# Nanobody mutations against a Bacillus CDI immunity protein

The target is a CDI immunity protein domain-containing protein from Bacillus.

Target sequence: MIELINVNDLITPEHLPIKNLLDSSLMCNSFKWVLENVSDGNGCGLDYSGGFTFWSDLDDYDKAFYEEEFTGVEVDYRDSQVVIDYETIYKYFQIAVSNYLKTSPNEKEGVYQLLSKMKEAFGL

Starting nanobody, numbered sequentially along the chain: EVQLVESGGGLVQAGGSLRLSCAASGFTVGDNYMYWYRQAPGKQRVVVASIDDSGLKKYSNSVKGRFTISRDNAKNTVYLQMNSLKPEDTAVYYCARREGKYNSKDSHWGQGTQVTVSS

Co-folded model of the target and the binder:
């Protein structure tokens, strides 16, 4: 089965939630939808799996979950969650897109445009 | 139609425990993002705990380690076990349902149940 992120590409094992979440998005035919949302700086979730959360996604009611505003993206997968900085998230999406294109080469221009949009949205 | 009915509130001394229940109808609690909120007198409503459709639980810092959210899908009910209660936990507690993590505008709310913790 094609993986979007290989475990050996993870900078730290604590980032495993992003591998599991992105691989799940491929299984659900939702990777491009995830890429579109994250490149807009918008959170999104996969049913029963987890999701991506930006600080700007949170209502004032929900900020009580956090001691302070985080920088980066909170990634959750089932019982695991981690905040990953913008630069590192972008690198994982570059890897994911590279692997996605192995089976969807016709989408190359579109997904690279989304990556460029993500880089700009993250201020990188 | 969606209904949420909270129960289990009451008066308890500091250090005590209460278990709140939220009986839901019109939707399946296991397929939704379920929340407990509270509103103390003169304060804004704030989140206490959540359980999402993956089973991930979150807690506000003020209740972490003392409160436990859970659900029973067979009874279509969400619970909040509240241990080591403090006077600052005094509030009306609300159960809420969201179809997604980020759409609080479409939340459905119960009528609330009063919890009063005496010192």
């Amino acid at each position: 089965m094609i993986e979007l992120i290989n475990v050996n590409d993870l900078i730290t094992p604590e980032h495993l939630p992003i591998k599991n979440l992105l691989d799940s998005s491929l299984m659900c035919n939702s990777f491009k939808w995830v890429l579109e949302n994250v490149s807009d700086g918008n959170g999104c979730g996969l049913d029963y799996s987890g999701g991506f959360t930006f600080w700007s996604d949170l209502d004032d009611y929900d900020k009580a979950f956090y001691e302070e505003e985080f920088t980066g993206v909170e990634v959750d997968y089932r019982d695991s969650q981690v905040v990953i900085d913008y630069e590192t998230i972008y690198k994982y999406f570059q890897i994911a897109v590279s692997n996605y294109l192995k089976t969807s080469p016709n989408e190359k221009e579109g997904v690279y445009q989304l990556l460029s949009k993500m880089k700009e949205a993250f201020g990188l | 139609e969606v209904q949420l009915v909270e129960s289990g509130g009451g008066l308890v001394q500091a250090g005590g425990s209460l278990r709140l229940s939220c009986a839901a109808s019109g939707f399946t609690v296991g397929d939704n993002y379920m929340y407990w909120y509270r509103q103390a007198p003169g304060k804004q409503r704030v989140v206490v705990a959540s359980i999402d459709d993956s089973g991930l639980k979150k807690y506000s810092n003020s209740v972490k380690g003392r409160f436990t959210i859970s659900r029973d899908n067979a009874k279509n009910t969400v619970y909040l076990q509240m241990n080591s209660l403090k006077p600052e936990d005094t509030a009306v507690y609300y159960c809420a349902r969201r179809e997604g993590k980020y759409n609080s505008k479409d939340s459905h709310w119960g009528q609330g149940t009063q919890v009063t913790v005496s010192s």

All structures and binding effects described here are computed predictions rather than measurements.

## Charges facing the target's aspartates

The first round makes D52->L in CDR2, and the variant is predicted to associate with the target far more readily than the starting design. Binder D52 sits close to target D76, which is also negatively charged. Leucine only grazes D76, and binder S54 gains packing against target R78. Since the new side chain makes so little contact, relief of charge repulsion is the likely benefit. This variant becomes the incumbent, the design on which further mutations are made.

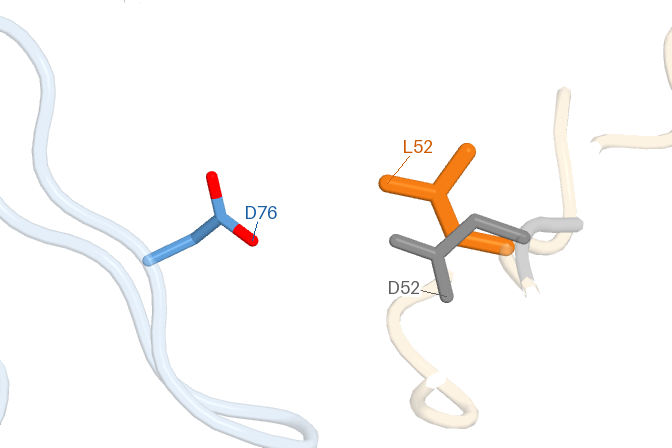
D52->L beside target D76, with the old side chain in gray, the new one in orange and the target in blue. Each close-up shows one of several predicted models, with close polar atoms joined by dashes; the description keeps to bonds found in a majority of the models.

As a result of R98->K in CDR3, predicted affinity increases. Arginine and lysine both form salt bridges with target D59 and D62. Elsewhere, binder K58 gains packing against target Q81, while binder Y102 loses its hydrogen bond to the backbone of target F52. A positive charge suits this acidic patch, but the contacts do not clearly explain the preference for lysine. K98 is carried forward.

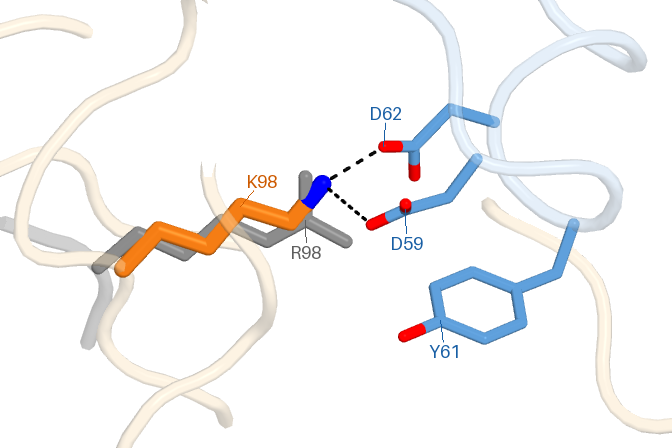
R98->K with target D59, Y61 and D62.

If K101->S goes ahead in CDR3, the variant is expected to bind about as well as the incumbent. The lysine's salt bridge to target D76 disappears, and serine finds no lasting partner. Binder S54 also loses a hydrogen bond to the backbone of target R78, and binder K58 leaves target Q81. The bridge apparently adds little net benefit in this design. The incumbent keeps K101.

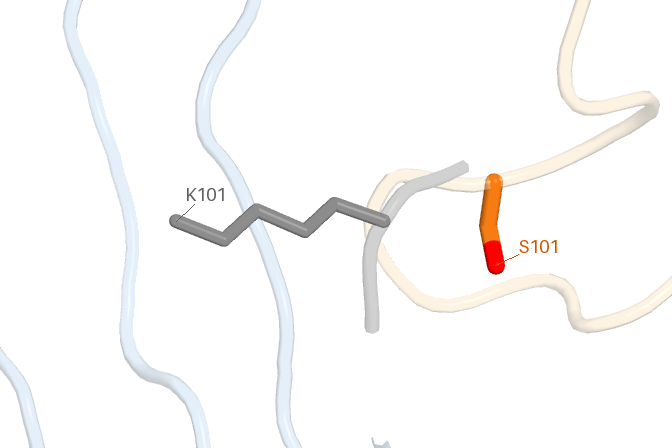
K101->S, with the old binder laid onto the new pose and no target residue near enough to draw.

## The CDR2 and CDR1 surface

The binder with Y59->L in CDR2 roughly matches the incumbent in predicted binding. Either side chain only brushes target F65, which suggests that the tyrosine ring and hydroxyl are dispensable. Binder Y102 regains its hydrogen bond to the target F52 backbone, while packing against target R78 and Q81 is lost. Y59 stays.

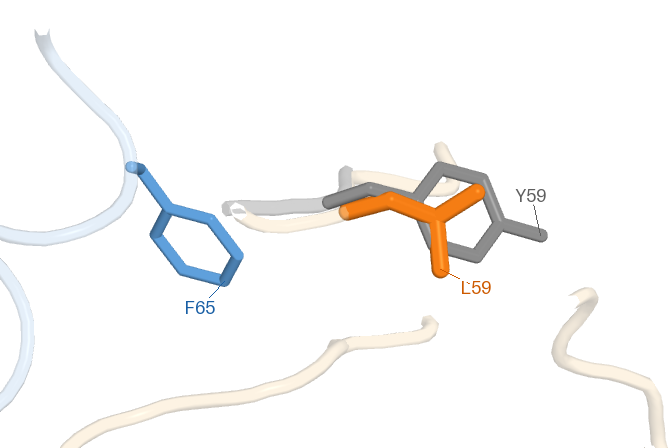
Y59->L next to target F65.

The L56->Y variant, also in CDR2, is predicted to associate less readily than the incumbent. Leucine lies against target D76, D79 and Q81. Tyrosine keeps the D79 and Q81 packing and hydrogen-bonds to Q81, but gives up D76. Binder S54 also loses its hold on target R78, as does binder K58 on target Q81. The larger ring may unsettle its neighbors at a cost the new bond cannot repay, and L56 is retained.

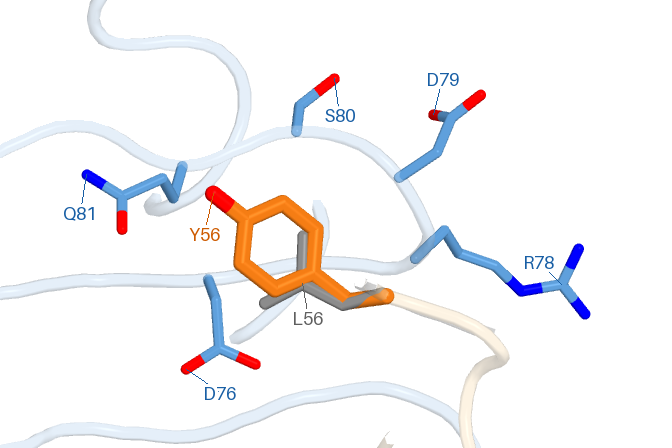
L56->Y among target D76, R78, D79, S80 and Q81.

With D31->L in CDR1, computed affinity decreases. The aspartate both packs against target Y48 and hydrogen-bonds to it, whereas leucine can only pack. Binder S54 loses contact with target S49, although the bond from binder Y102 to the target F52 backbone returns. Target Y48 seems to favor a polar partner here, and D31 remains.

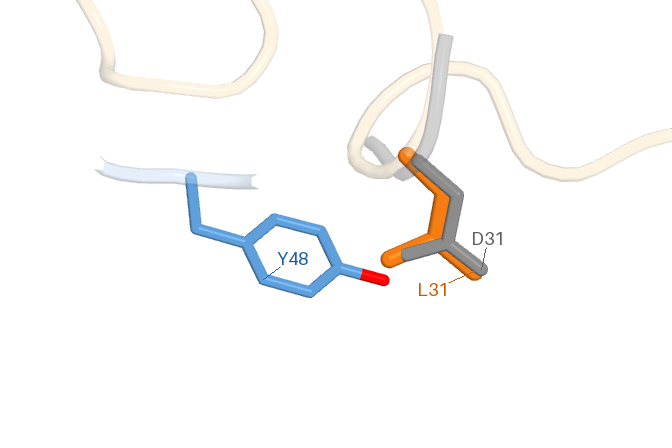
D31->L beside target Y48.

If D53->I is made in CDR2, the incumbent is expected to remain the better binder. Binder D53 lies near the like charge of target D47, but it also packs against target Y48 and hydrogen-bonds to its backbone. Isoleucine removes the repulsion and rests against both residues, yet cannot make that bond. Packing also lapses between binder D31, S54 and K58 and target Y48, S49 and Q81, respectively. The backbone bond plausibly positions the loop and outweighs the charge penalty. D53 is kept.

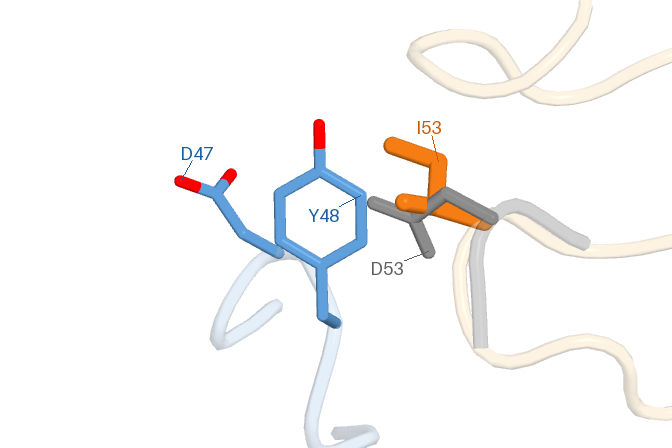
D53->I with target D47 and Y48.

## Along CDR3

The binder with D106->N is predicted to perform about as well as the incumbent. Neither residue keeps up a contact with the target, and nothing shifts elsewhere. Removing a negative charge seems to matter little when it has no close partner, and the mutation is not adopted.

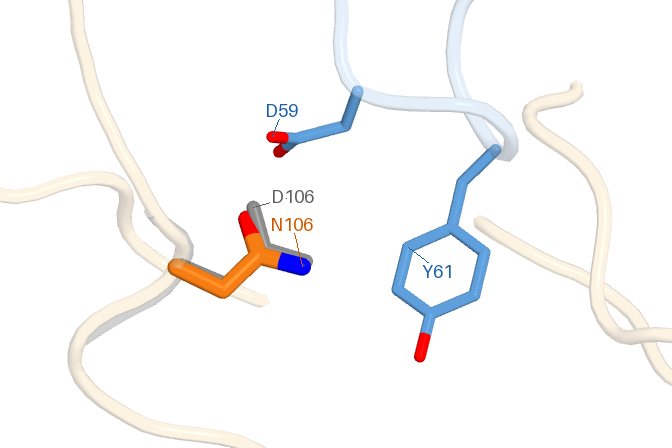
D106->N with target D59 and Y61.

The Y102->N variant associates more readily than the incumbent in the prediction. Tyrosine spreads across target G43, C44, G45, G51, F52 and T53, while asparagine only skims target N42, G43 and D57. With the ring gone, binder K101 gains packing against target C44 and G51, though contacts with target R78 and Q81 are lost. One reading is that the smaller residue lets the neighboring lysine settle onto this glycine-rich surface. N102 joins L52 and K98 in the incumbent.

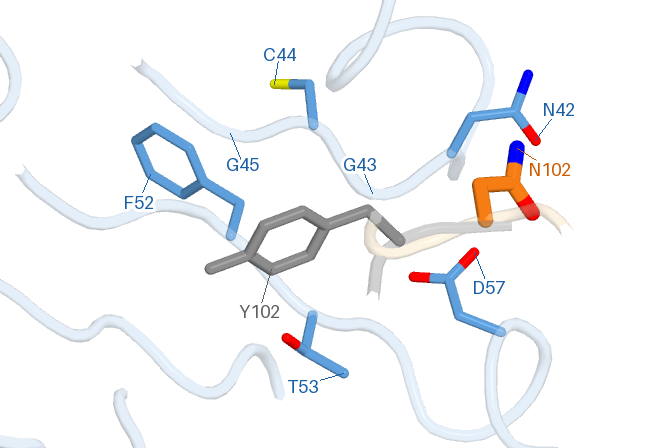
Y102->N among target N42, G43, C44, G45, F52, T53 and D57.

## Around target G45 and F65

As a result of Y33->T in CDR1, predicted affinity falls sharply. Tyrosine makes only glancing contact with target G45, and the threonine variant cannot be placed reliably on the target. So light a contact does not explain the loss. The ring may support the shape of the binding loops in a way that a short, branched side chain cannot. Y33 stays.

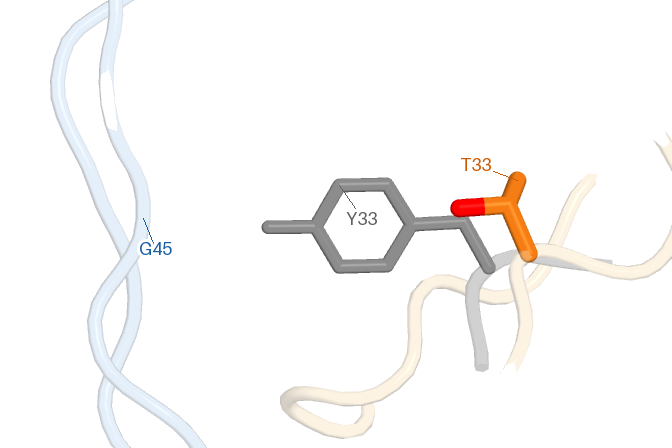
Y33->T near target G45.

If Y59->R goes ahead in CDR2, the incumbent is expected to be the better binder by far. Tyrosine just reaches target F65, but the arginine variant yields no trustworthy binding pose, so its contacts are unknown. Because leucine is tolerated here, the added charge is a likelier cause than the missing ring. The mutation is dropped.

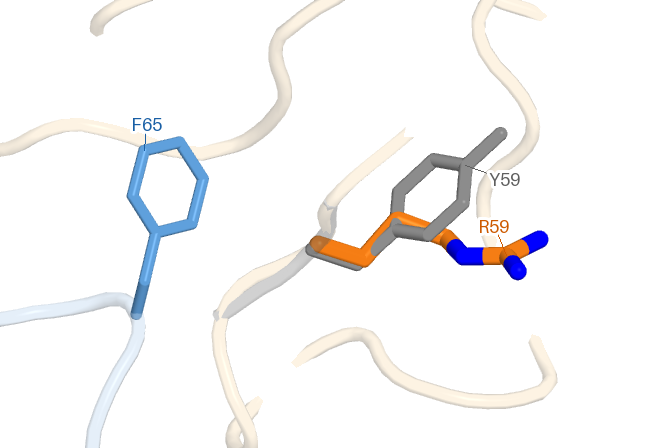
Y59->R near target F65.

The binder with K101->R in CDR3 is about level with the incumbent in computed binding. Both side chains form a salt bridge with target D76, hydrogen-bond to target T53 and lie against target G43, C44 and G51. Arginine trades target F52 for G45, and binder N103 gains a backbone-to-backbone hydrogen bond with target D57. Either long, positive residue appears able to fill this role, and K101 remains.

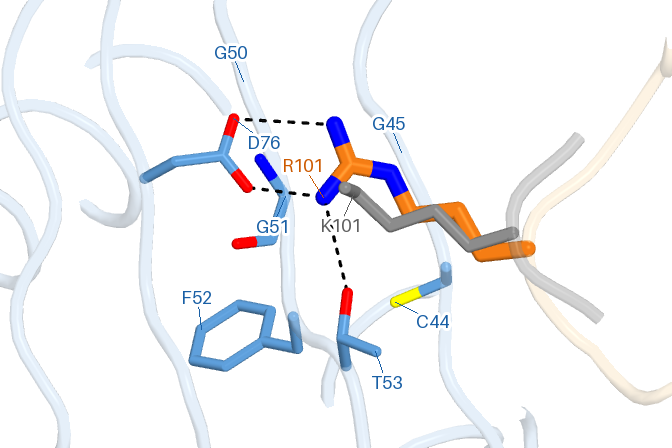
K101->R among target C44, G45, G50, G51, F52, T53 and D76.

The Y59->W variant in CDR2 is predicted to associate about as readily as the incumbent. The larger ring still only grazes target F65. Binder S54 recovers its packing and hydrogen bond with target R78, and binder N61 packs against target E67, without a clear benefit. Position 59 seems to accept uncharged, largely hydrophobic residues of varied size. The incumbent is unchanged.

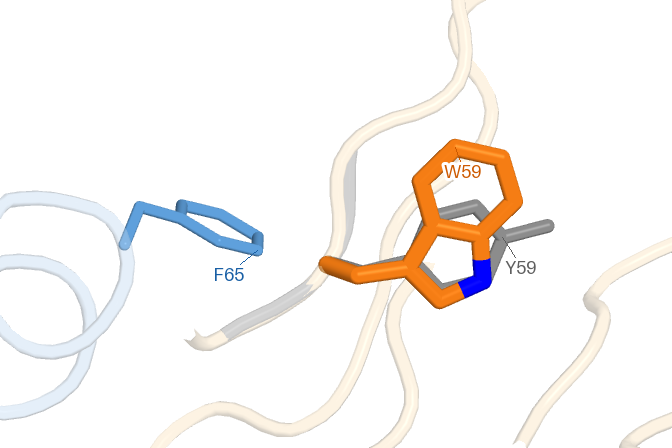
Y59->W next to target F65.

With Y35->V in CDR1, modelled affinity drops steeply. Tyrosine rests against target F65, whereas valine makes no sustained target contact. Binder K101 also loses its packing against target C44, while binder N61 gains some against target E67. Valine is probably too short to replace the contact between aromatic rings, and Y35 is retained.

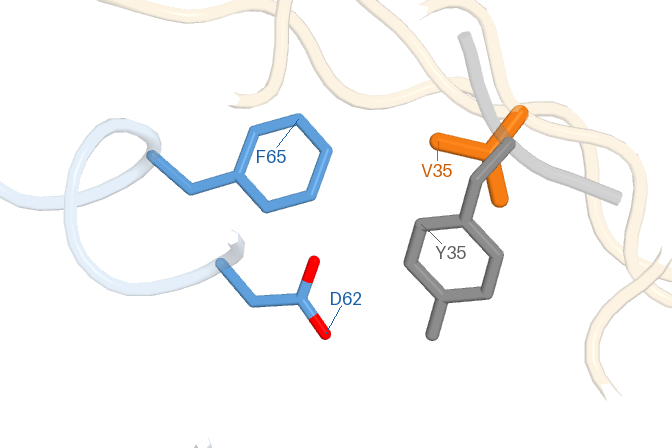
Y35->V with target D62 and F65.

## CDR3 beside target D59

If S104->N is made, the variant is expected to roughly match the incumbent. Serine hydrogen-bonds to target D59, while asparagine, though also polar, holds no steady contact. This suggests that the bond contributes little. S104 stays.

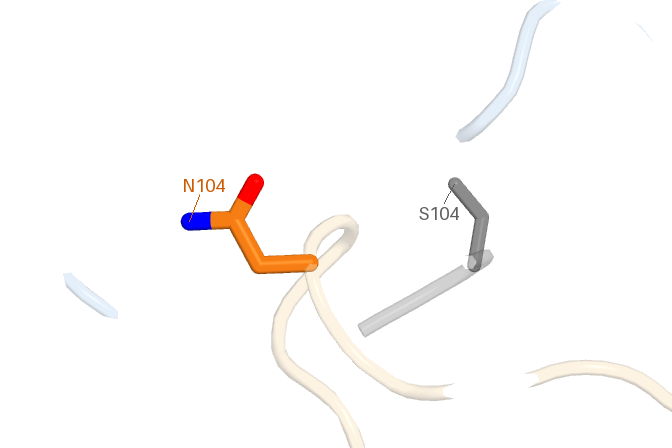
S104->N, with the old binder laid onto the new pose and no target residue near enough to draw.

The binder with S104->A is predicted to bind about as well as the incumbent. Removing the hydroxyl removes the bond to target D59, and binder S54 gains a hydrogen bond to the backbone of target R78. The serine may be dispensable because binder K98 already pairs with D59. The mutation is not carried forward.

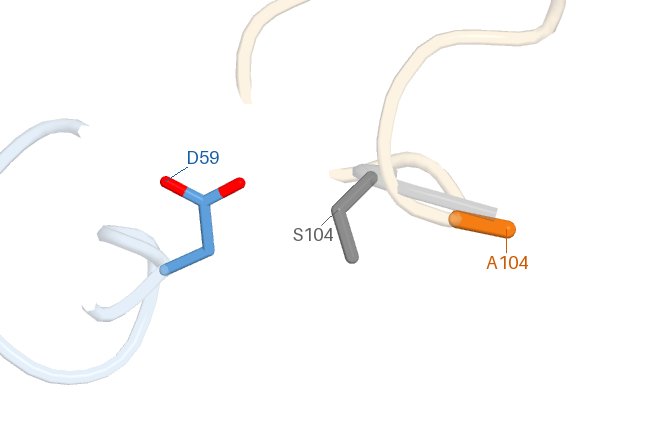
S104->A beside target D59.

## The whole interface

The best design carries D52->L/R98->K/Y102->N. It is predicted to bind far better than the starting nanobody, and its interface is modelled with confidence.

Final sequence: EVQLVESGGGLVQAGGSLRLSCAASGFTVGDNYMYWYRQAPGKQRVVVASILDSGLKKYSNSVKGRFTISRDNAKNTVYLQMNSLKPEDTAVYYCARKEGKNNSKDSHWGQGTQVTVSS

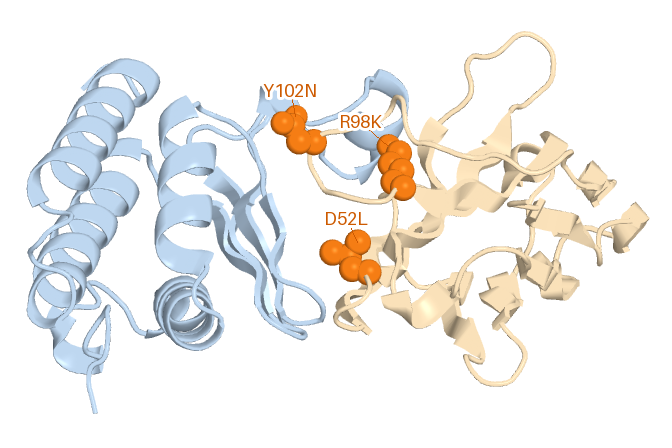
The final complex, with the target in pale blue, the binder in pale orange and the side chains from D52->L/R98->K/Y102->N as orange spheres.

The predictions favor a binder that complements this target's acidic surface. Binder position 52, beside target D76, does much better with neutral leucine than with aspartate, and lysine is preferred to arginine at 98, opposite target D59 and D62. Asparagine is favored over tyrosine at 102, and next to it either lysine or arginine at 101 covers the glycine-rich patch and reaches target D76.

They also favor keeping the aromatic Y35 of the binder against target F65, leucine at 56, and hydrogen-bonding aspartates at 31 and 53 for target Y48. Binder Y37, R45, V47 and W109 pack around target Y61, and binder K58 forms a salt bridge with target E74, though these positions are untested.

Binder positions 104 and 106 tolerate the substitutions tried, as does 59 when it stays uncharged. The changes predicted to weaken binding, and so best avoided, are small replacements for binder Y33 or Y35, arginine at 59, a bulky ring at 56, and hydrophobic replacements for the aspartates that hydrogen-bond to target Y48.